Mutations in a nanobody against a pyrroloquinoline quinone biosynthesis protein

The target is a pyrroloquinoline quinone biosynthesis protein from Bacillota.

Target sequence: MKLAVEMAVMEIDGEWNAVAVGEDSSKFHGMLRLNDSGAEIIKLLSEETTPENVHKALCKIHPESNVDEIGHMLADFLNKLLKEGLLAE

Starting nanobody, numbered sequentially along the chain: QVQLQESGGGLVQAGGSLRLSCAASGSKSSFQFVGWYRQAPGKEREFVAAIILNRNPFYRDSVKGRFTISRDNAKNTVYLQMNSLKPEDTAVYYCAAAERRRGKLYEYWGQGTQVTVSS

Folding the sequences together gives this model.
Amino acid sequence: MKLAVEMAVMEIDGEWNAVAVGEDSSKFHGMLRLNDSGAEIIKLLSEETTPENVHKALCKIHPESNVDEIGHMLADFLNKLLKEGLLAE
Amino acid sequence: QVQLQESGGGLVQAGGSLRLSCAASGSKSSFQFVGWYRQAPGKEREFVAAIILNRNPFYRDSVKGRFTISRDNAKNTVYLQMNSLKPEDTAVYYCAAAERRRGKLYEYWGQGTQVTVSS
């Protein structure tokens, strides 16, 4: 799985946002407001990967966090990306 | 139109096994997300397992190696095989699915099935 469109992650006024870039920007006209974890997930989805690999990467970034809580948040965020049409095989 | 119907819950002793089923009716397409969540009394609902984009199984870490999610597309049914059950697995288990039609995502939830694991 990967992002369906190329996206840039940027901090705007203290908040993370993802915005479609390049030729695909005409296919997605919004900005996706992100927390820190969402920004990390968006960056990890820039290339082909799996949910398991994203989970492992997040656990390394946040060794202080419960692995099952990270897994729950990841599942919910991937479902959100599916809702927005931003996740592809 | 789409309805999810869970079955296979019940009472089992610790170390036992159950197989949950989630039959979908009213859909002719593959779901882009199918999964299982659970909720114990007095706790928030938590993620258990999912198949994302029809081929990427993903598990809550505490159930990995014990639970297996699978699907039978011919029967439009999703399964959760639960082995080596522990009392902490006691919860109502909910099937969830999402499909995209004409650019819009539709989410569906089952009614839940009780799983009780006695020590």
């Amino acid at each position: 799985m990967k992002l369906a469109v190329e996206m840039a992650v940027m901090e705007i006024d203290g908040e993370w946002n993802a915005v479609a870039v390049g030729e695909d920007s005409s296919k997605f006209h919004g900005m996706l407001r992100l927390n820190d974890s969402g920004a990390e997930i968006i960056k990890l989805l820039s290339e082909e990967t799996t949910p398991e690999n994203v989970h492992k990467a997040l656990c390394k970034i946040h060794p202080e966090s419960n692995v099952d809580e990270i897994g729950h948040m990841l599942a919910d965020f991937l479902n959100k990306l599916l809702k927005e049409g931003l996740l592809a095989e | 139109q789409v309805q999810l119907q869970e079955s296979g819950g019940g009472l089992v002793q610790a170390g036992g096994s159950l197989r949950l089923s989630c039959a979908a009716s009213g859909s002719k397409s593959s779901f882009q997300f199918v999964g299982w969540y659970r909720q114990a009394p007095g706790k928030e609902r938590e993620f258990v397992a999912a198949i994302i984009l029809n081929r990427n199984p993903f598990y809550r870490d505490s159930v990995k190696g014990r639970f297996t999610i699978s699907r039978d597309n011919a029967k439009n049914t999703v399964y959760l095989q639960m082995n080596s059950l522990k009392p902490e697995d006691t919860a109502v288990y909910y099937c969830a699915a999402a499909e995209r039609r004409r650019g819009k995502l539709y989410e569906y939830w089952g009614q839940g099935t009780q799983v009780t694991v006695s020590s």

Every structure and effect described here comes from computational prediction, and none has been confirmed by experiment.

In this nanobody, the CDR2 mutation F58H is predicted to reduce binding sharply. In the starting design, which is our first baseline, F58 lies against a helical part of the target made up of P51, H55, G71, L74 and A75. With histidine there, the nanobody cannot be placed reliably on the target, so we have no new contacts to inspect. The patch is largely nonpolar, and a polar imidazole probably gains too little from it to make up for leaving water. We keep F58.

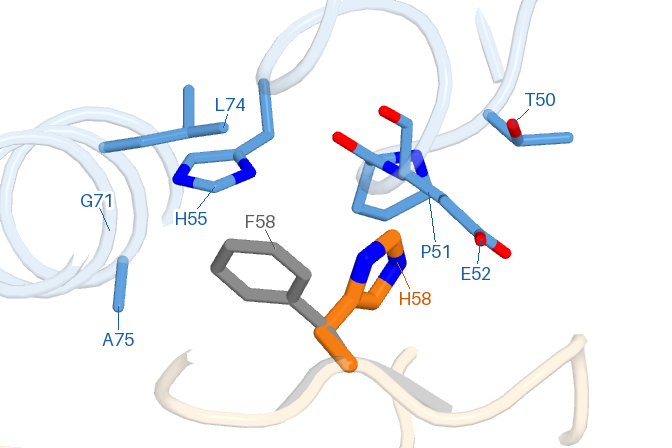
F58H overlaid on the baseline pose, with the old side chain in gray, the new one in orange, and target residues including P51, H55, G71, L74 and A75 in blue. These views use one predicted model apiece and draw its polar contacts as dashes; some don't hold up in repeat predictions, and the text doesn't count them.

The modelled interaction between the target and the L53Y mutant suffers badly. L53, also in CDR2, nestles between L82 on a target helix and L87, A88 and E89 in the target's terminal loop. The tyrosine version gives no trustworthy complex. My reading is that a site that suits a branched aliphatic group has trouble accommodating a long, rigid ring with a hydroxyl at its tip. The baseline is unchanged.

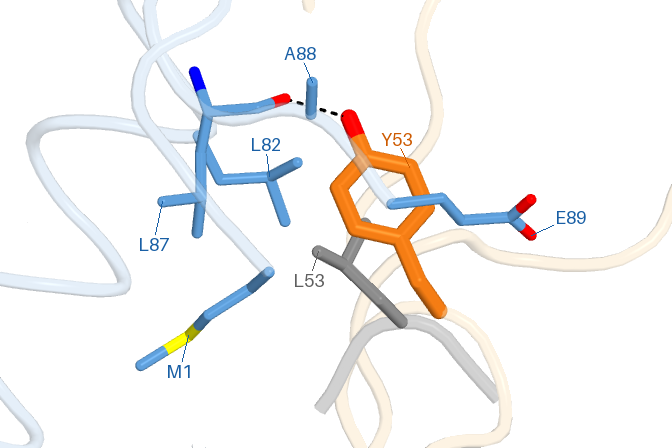
L53Y among target residues M1, L82, L87, A88 and E89.

Placed in the baseline, N54R seems favorable to predicted binding. The asparagine at this CDR2 position has no consistent partner on the target, while the arginine just grazes the target's E89. A long, positively charged side chain near a glutamate makes electrostatic sense, but the contact is too slight to establish that as the cause. N54R is carried forward.

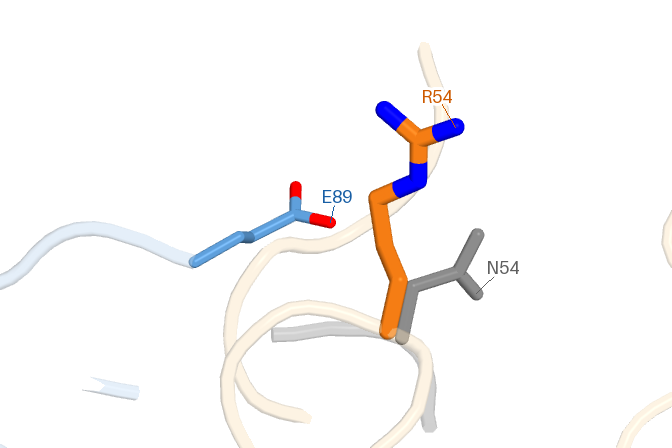
N54R beside the target's E89.

L53F appears detrimental to binding in the prediction. Phenylalanine meets the same target residues as leucine, namely L82, L87, A88 and E89, but next door the nanobody's I52 loses its packing against the target's P51. The ring may fit only at the cost of nudging CDR2. Since both aromatics do worse than leucine, I suspect that size and shape matter here, quite apart from tyrosine's hydroxyl. L53 stays.

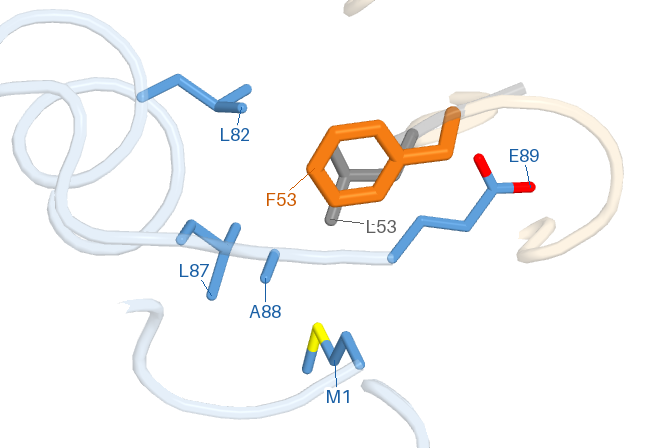
L53F with target residues M1, L82, L87, A88 and E89.

The P57I mutant is predicted to bind the target more tightly than the baseline does. Neither proline nor isoleucine keeps up any contact with the target from this CDR2 position, and the nanobody's I52 again comes away from the target's P51, so the contacts do not explain the gain. Replacing proline frees the backbone, which might let the neighboring residues settle better. We also learn that the I52 contact can be lost in an improved design, making it a poor explanation on its own for L53F. P57I joins N54R in the baseline.

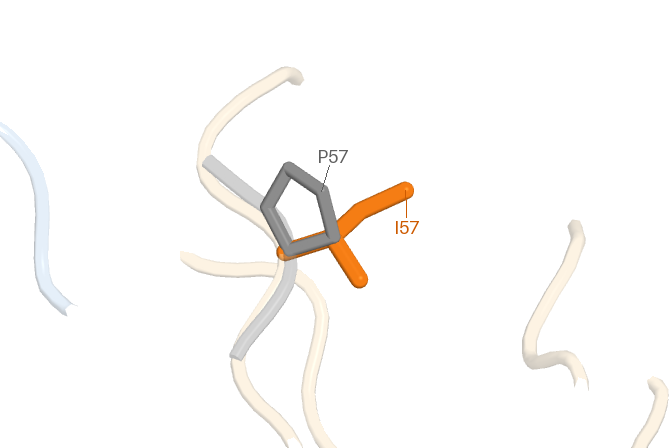
P57I, with no target residue near enough to be drawn.

In this background, the reversion R54N greatly reduces computed binding. In the baseline, R54 now forms a salt bridge with the target's E89, whereas asparagine only brushes that residue. Over in CDR3, the nanobody's E107 also loses its hydrogen bond to the target's N79. It is tempting to blame the missing charge, but this comparison cannot separate a benefit of arginine from a penalty peculiar to asparagine. We retain R54.

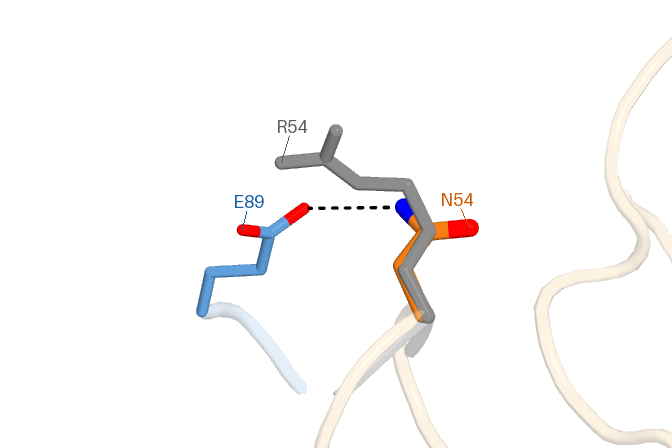
R54N next to the target's E89.

With L53G and R100S made together, the predicted interaction with the target suffers severely. In the baseline, L53 packs against the target's L82, L87, A88 and E89, and R100 in CDR3 donates a hydrogen bond to the backbone of that same L82. The double mutant has no dependable docked arrangement. Glycine removes the hydrophobic side chain and loosens the loop, while serine lacks arginine's reach. The earlier sensitivity of position 53 makes it a suspect, but either mutation or both could be responsible, and neither is kept.

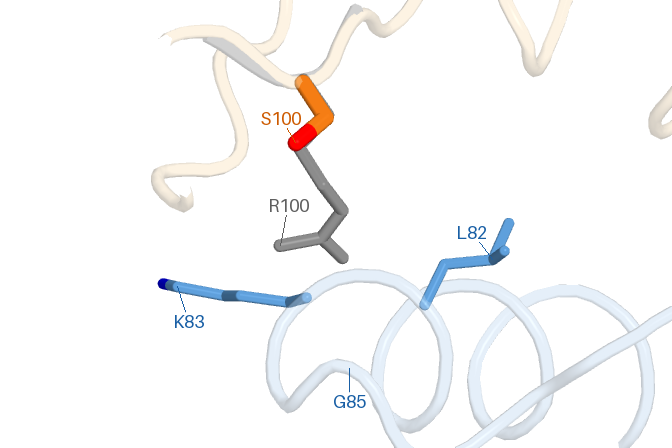
R100S overlaid on the baseline pose, near target residues L82, K83 and G85.

F58Y, introduced into the baseline, looks strongly unfavorable to modelled binding. F58 still covers the target's P51, H55, G71, L74 and A75, and adding a single hydroxyl leaves the position of the whole nanobody uncertain. A buried hydroxyl needs both room and a hydrogen-bonding partner, and it may find neither here. Together with the histidine result, this suggests that the patch tolerates polar atoms poorly. The mutation is dropped.

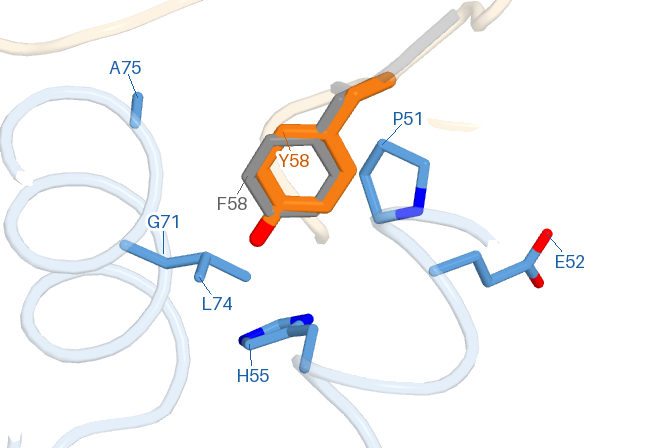
F58Y with target residues P51, E52, H55, G71, L74 and A75.

Q32D, in CDR1, appears inconsequential for predicted binding. Glutamine and aspartate each make only glancing contact with the target's L82. Presumably the position is exposed enough that a shorter, charged side chain can stay hydrated without disturbing anything. The baseline keeps Q32.

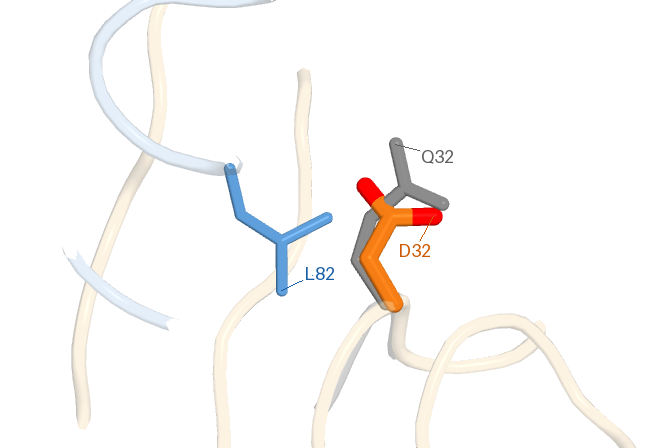
Q32D near the target's L82.

The complex with the double mutant F58L and L105N is computed to be tighter than the baseline complex. L58 holds on to the target's P51, L74 and A75, the hydrophobic heart of the patch, and gives up H55 and G71. In CDR3, L105 lies against the target's L82 and K83, while N105 packs against K83 alone. Leucine may be all that the nonpolar patch needs, and an amide may be more comfortable beside a lysine, but we cannot divide the credit between them. We can say that position 58 does not have to be aromatic. Both mutations enter the baseline.

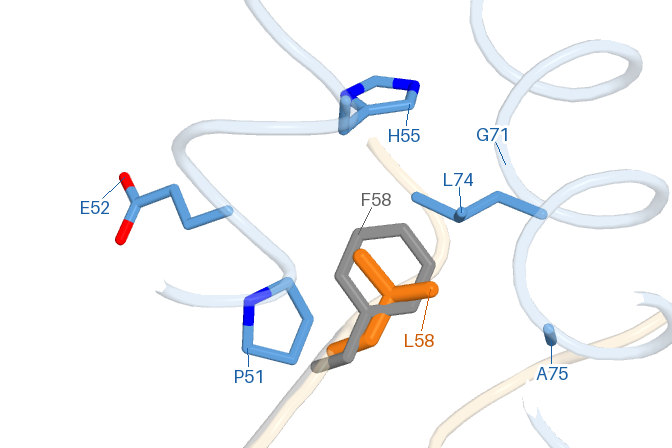
F58L with target residues P51, E52, H55, G71, L74 and A75.

In this nanobody, R54A does not appreciably alter predicted binding. Arginine is back to skimming the target's E89 in the current baseline, and alanine does much the same. If a methyl group serves about as well, the positive charge cannot be essential, at least in this background. The earlier results at 54 may therefore reflect a drawback of asparagine, or a salt bridge that matters only in some versions of the interface. R54 remains.

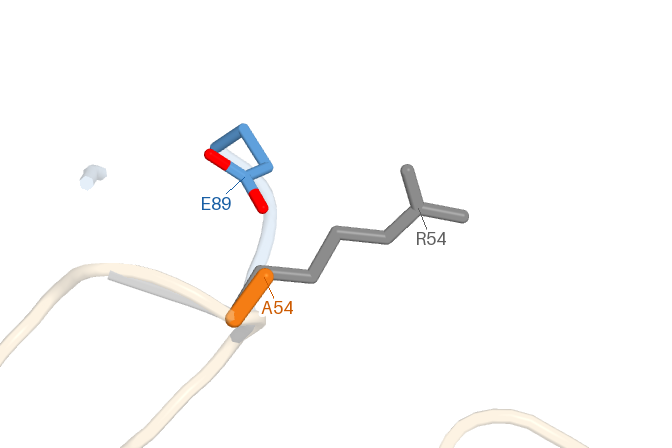
R54A beside the target's E89.

The interaction between the target and the R100W mutant is expected to suffer. Here R100 hydrogen-bonds to the backbone of the target's K83 and rests on its G85, where the helix gives way to a loop. Tryptophan packs against both residues, but the hydrogen bond is gone. A bulky indole is probably a poorer match for the exposed backbone at a helix end than a flexible, polar side chain is. We stay with R100.

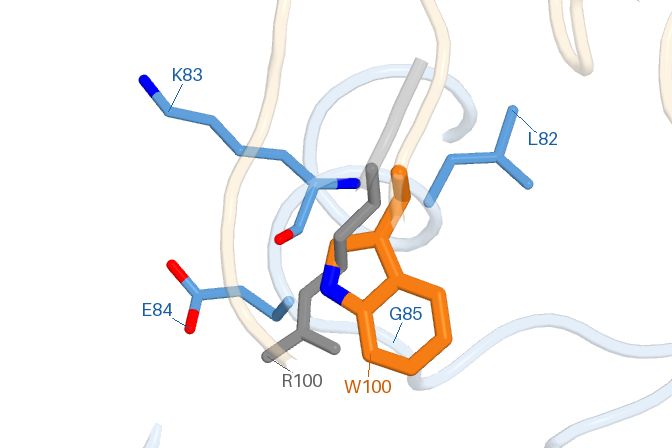
R100W with target residues L82, K83, E84 and G85.

Set into the baseline, L58Y seems highly unfavorable to computed binding. Leucine sits on the target's P51, L74 and A75, and with tyrosine no credible binding mode emerges. Tyrosine has now fared badly in place of both phenylalanine and leucine, in different backgrounds, which strengthens the case for a purely hydrocarbon side chain at this site. L58 is retained.

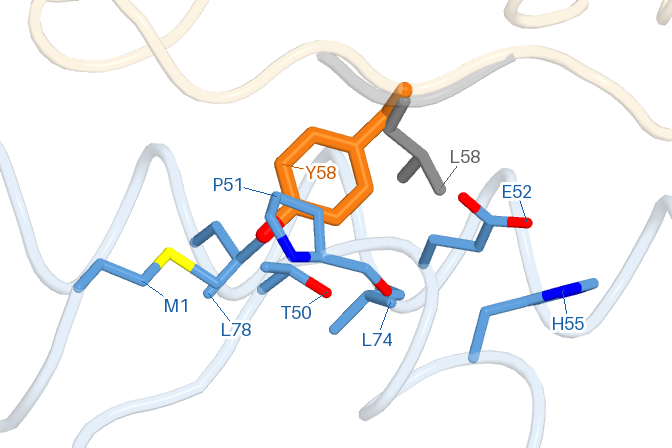
L58Y overlaid on the baseline pose, among target residues including P51, E52, H55, L74 and L78.

N56H appears to make little difference to binding in the model. N56, in CDR2, touches the target's M1 and P51, and histidine keeps only P51. Meanwhile the nanobody's I52 trades the target's L78 for P51. This looks like a small reshuffle whose gains and losses roughly cancel, and N56 stays in the baseline.

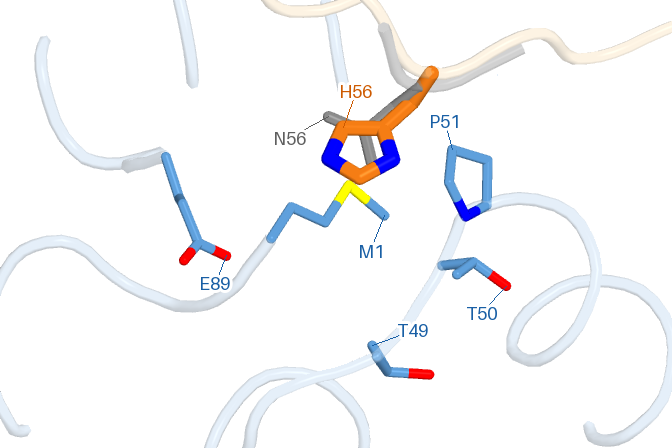
N56H with target residues M1, T49, T50, P51 and E89.

The A98L mutant is predicted to form a tighter complex than the baseline. Alanine at this CDR3 position scarcely reaches the target's N79, whereas leucine extends to L82 and K83 on the same helix. It probably fills spare room, covering a target leucine and the aliphatic stem of a lysine. There are losses elsewhere: the nanobody's Y37 no longer hydrogen-bonds to the target's D76, and its I52 and R100 stop packing on the target's L78 and G85, respectively. The new hydrophobic contact apparently outweighs them, and A98L is carried forward.

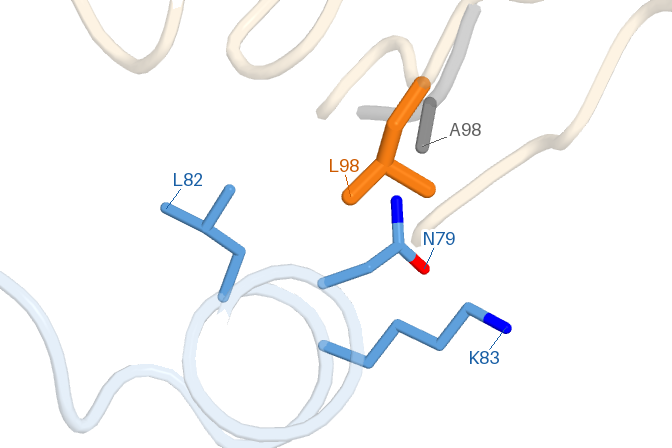
A98L with target residues N79, L82 and K83.

In this background, R100K leaves predicted binding essentially unchanged. With L98 present, R100 has only marginal contact with the target's L82, K83 and G85, and lysine has no persistent contact at all. The swap preserves charge and flexibility, and there seems to be little specific interaction left to lose. The baseline keeps R100.

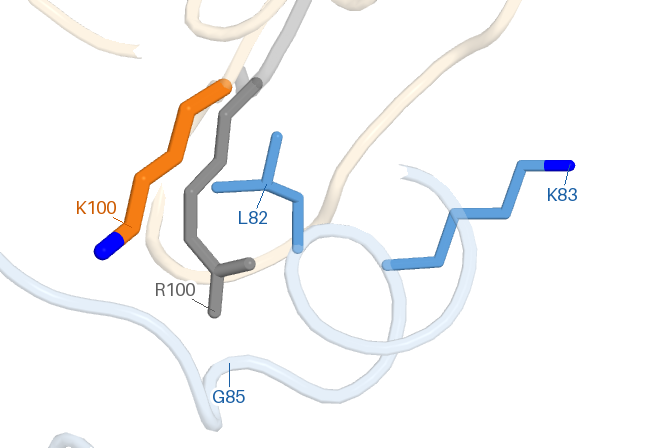
R100K near target residues L82, K83 and G85.

The best design of the series carries N54R, P57I, F58L, A98L and L105N. It ranks far above the starting nanobody in predicted binding, and its interface is modelled with confidence.

Its sequence is: QVQLQESGGGLVQAGGSLRLSCAASGSKSSFQFVGWYRQAPGKEREFVAAIILRRNILYRDSVKGRFTISRDNAKNTVYLQMNSLKPEDTAVYYCAALERRRGKNYEYWGQGTQVTVSS

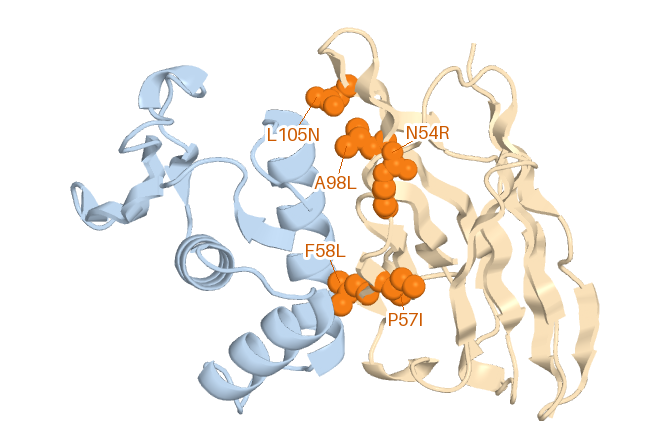
The whole final complex, with the target in pale blue, the nanobody in pale orange, and the side chains that differ from the start as orange spheres.

What the predictions favor against this target is, above all, well-fitting hydrophobic side chains on two patches. The target's P51, L74 and A75 take leucine or phenylalanine at nanobody position 58. The surface around the target's L82 takes leucine at nanobody position 53, on the side facing the terminal loop, and leucine in preference to alanine at 98, on the side facing the target's K83. The nanobody's Q32 and F33 also lean on L82, while its N105 hydrogen-bonds to the backbone of K83 and its E107 forms a salt bridge with that side chain.

The nanobody's framework supplies much of the remaining modelled interface. F47 lies on the target's H72 and A75, R60 through S62 engage the target's D68 by a salt bridge and hydrogen bonds, and K64 pairs with the target's E52. None of these positions is varied here, so their individual worth is untested. Elsewhere on the nanobody, the predictions prefer isoleucine to proline at 57, and they leave some freedom at the margins: arginine or alanine at 54, glutamine or aspartate at 32, asparagine or histidine at 56, and arginine or lysine at 100.

The choices they disfavor in the binder are polar rings at 58, aromatics at 53, asparagine at 54, tryptophan at 100, and the combination of glycine at 53 with serine at 100. Bulk alone is a poor guide: at each of positions 53, 58 and 98, the design with the best predicted binding carries a medium-sized aliphatic side chain.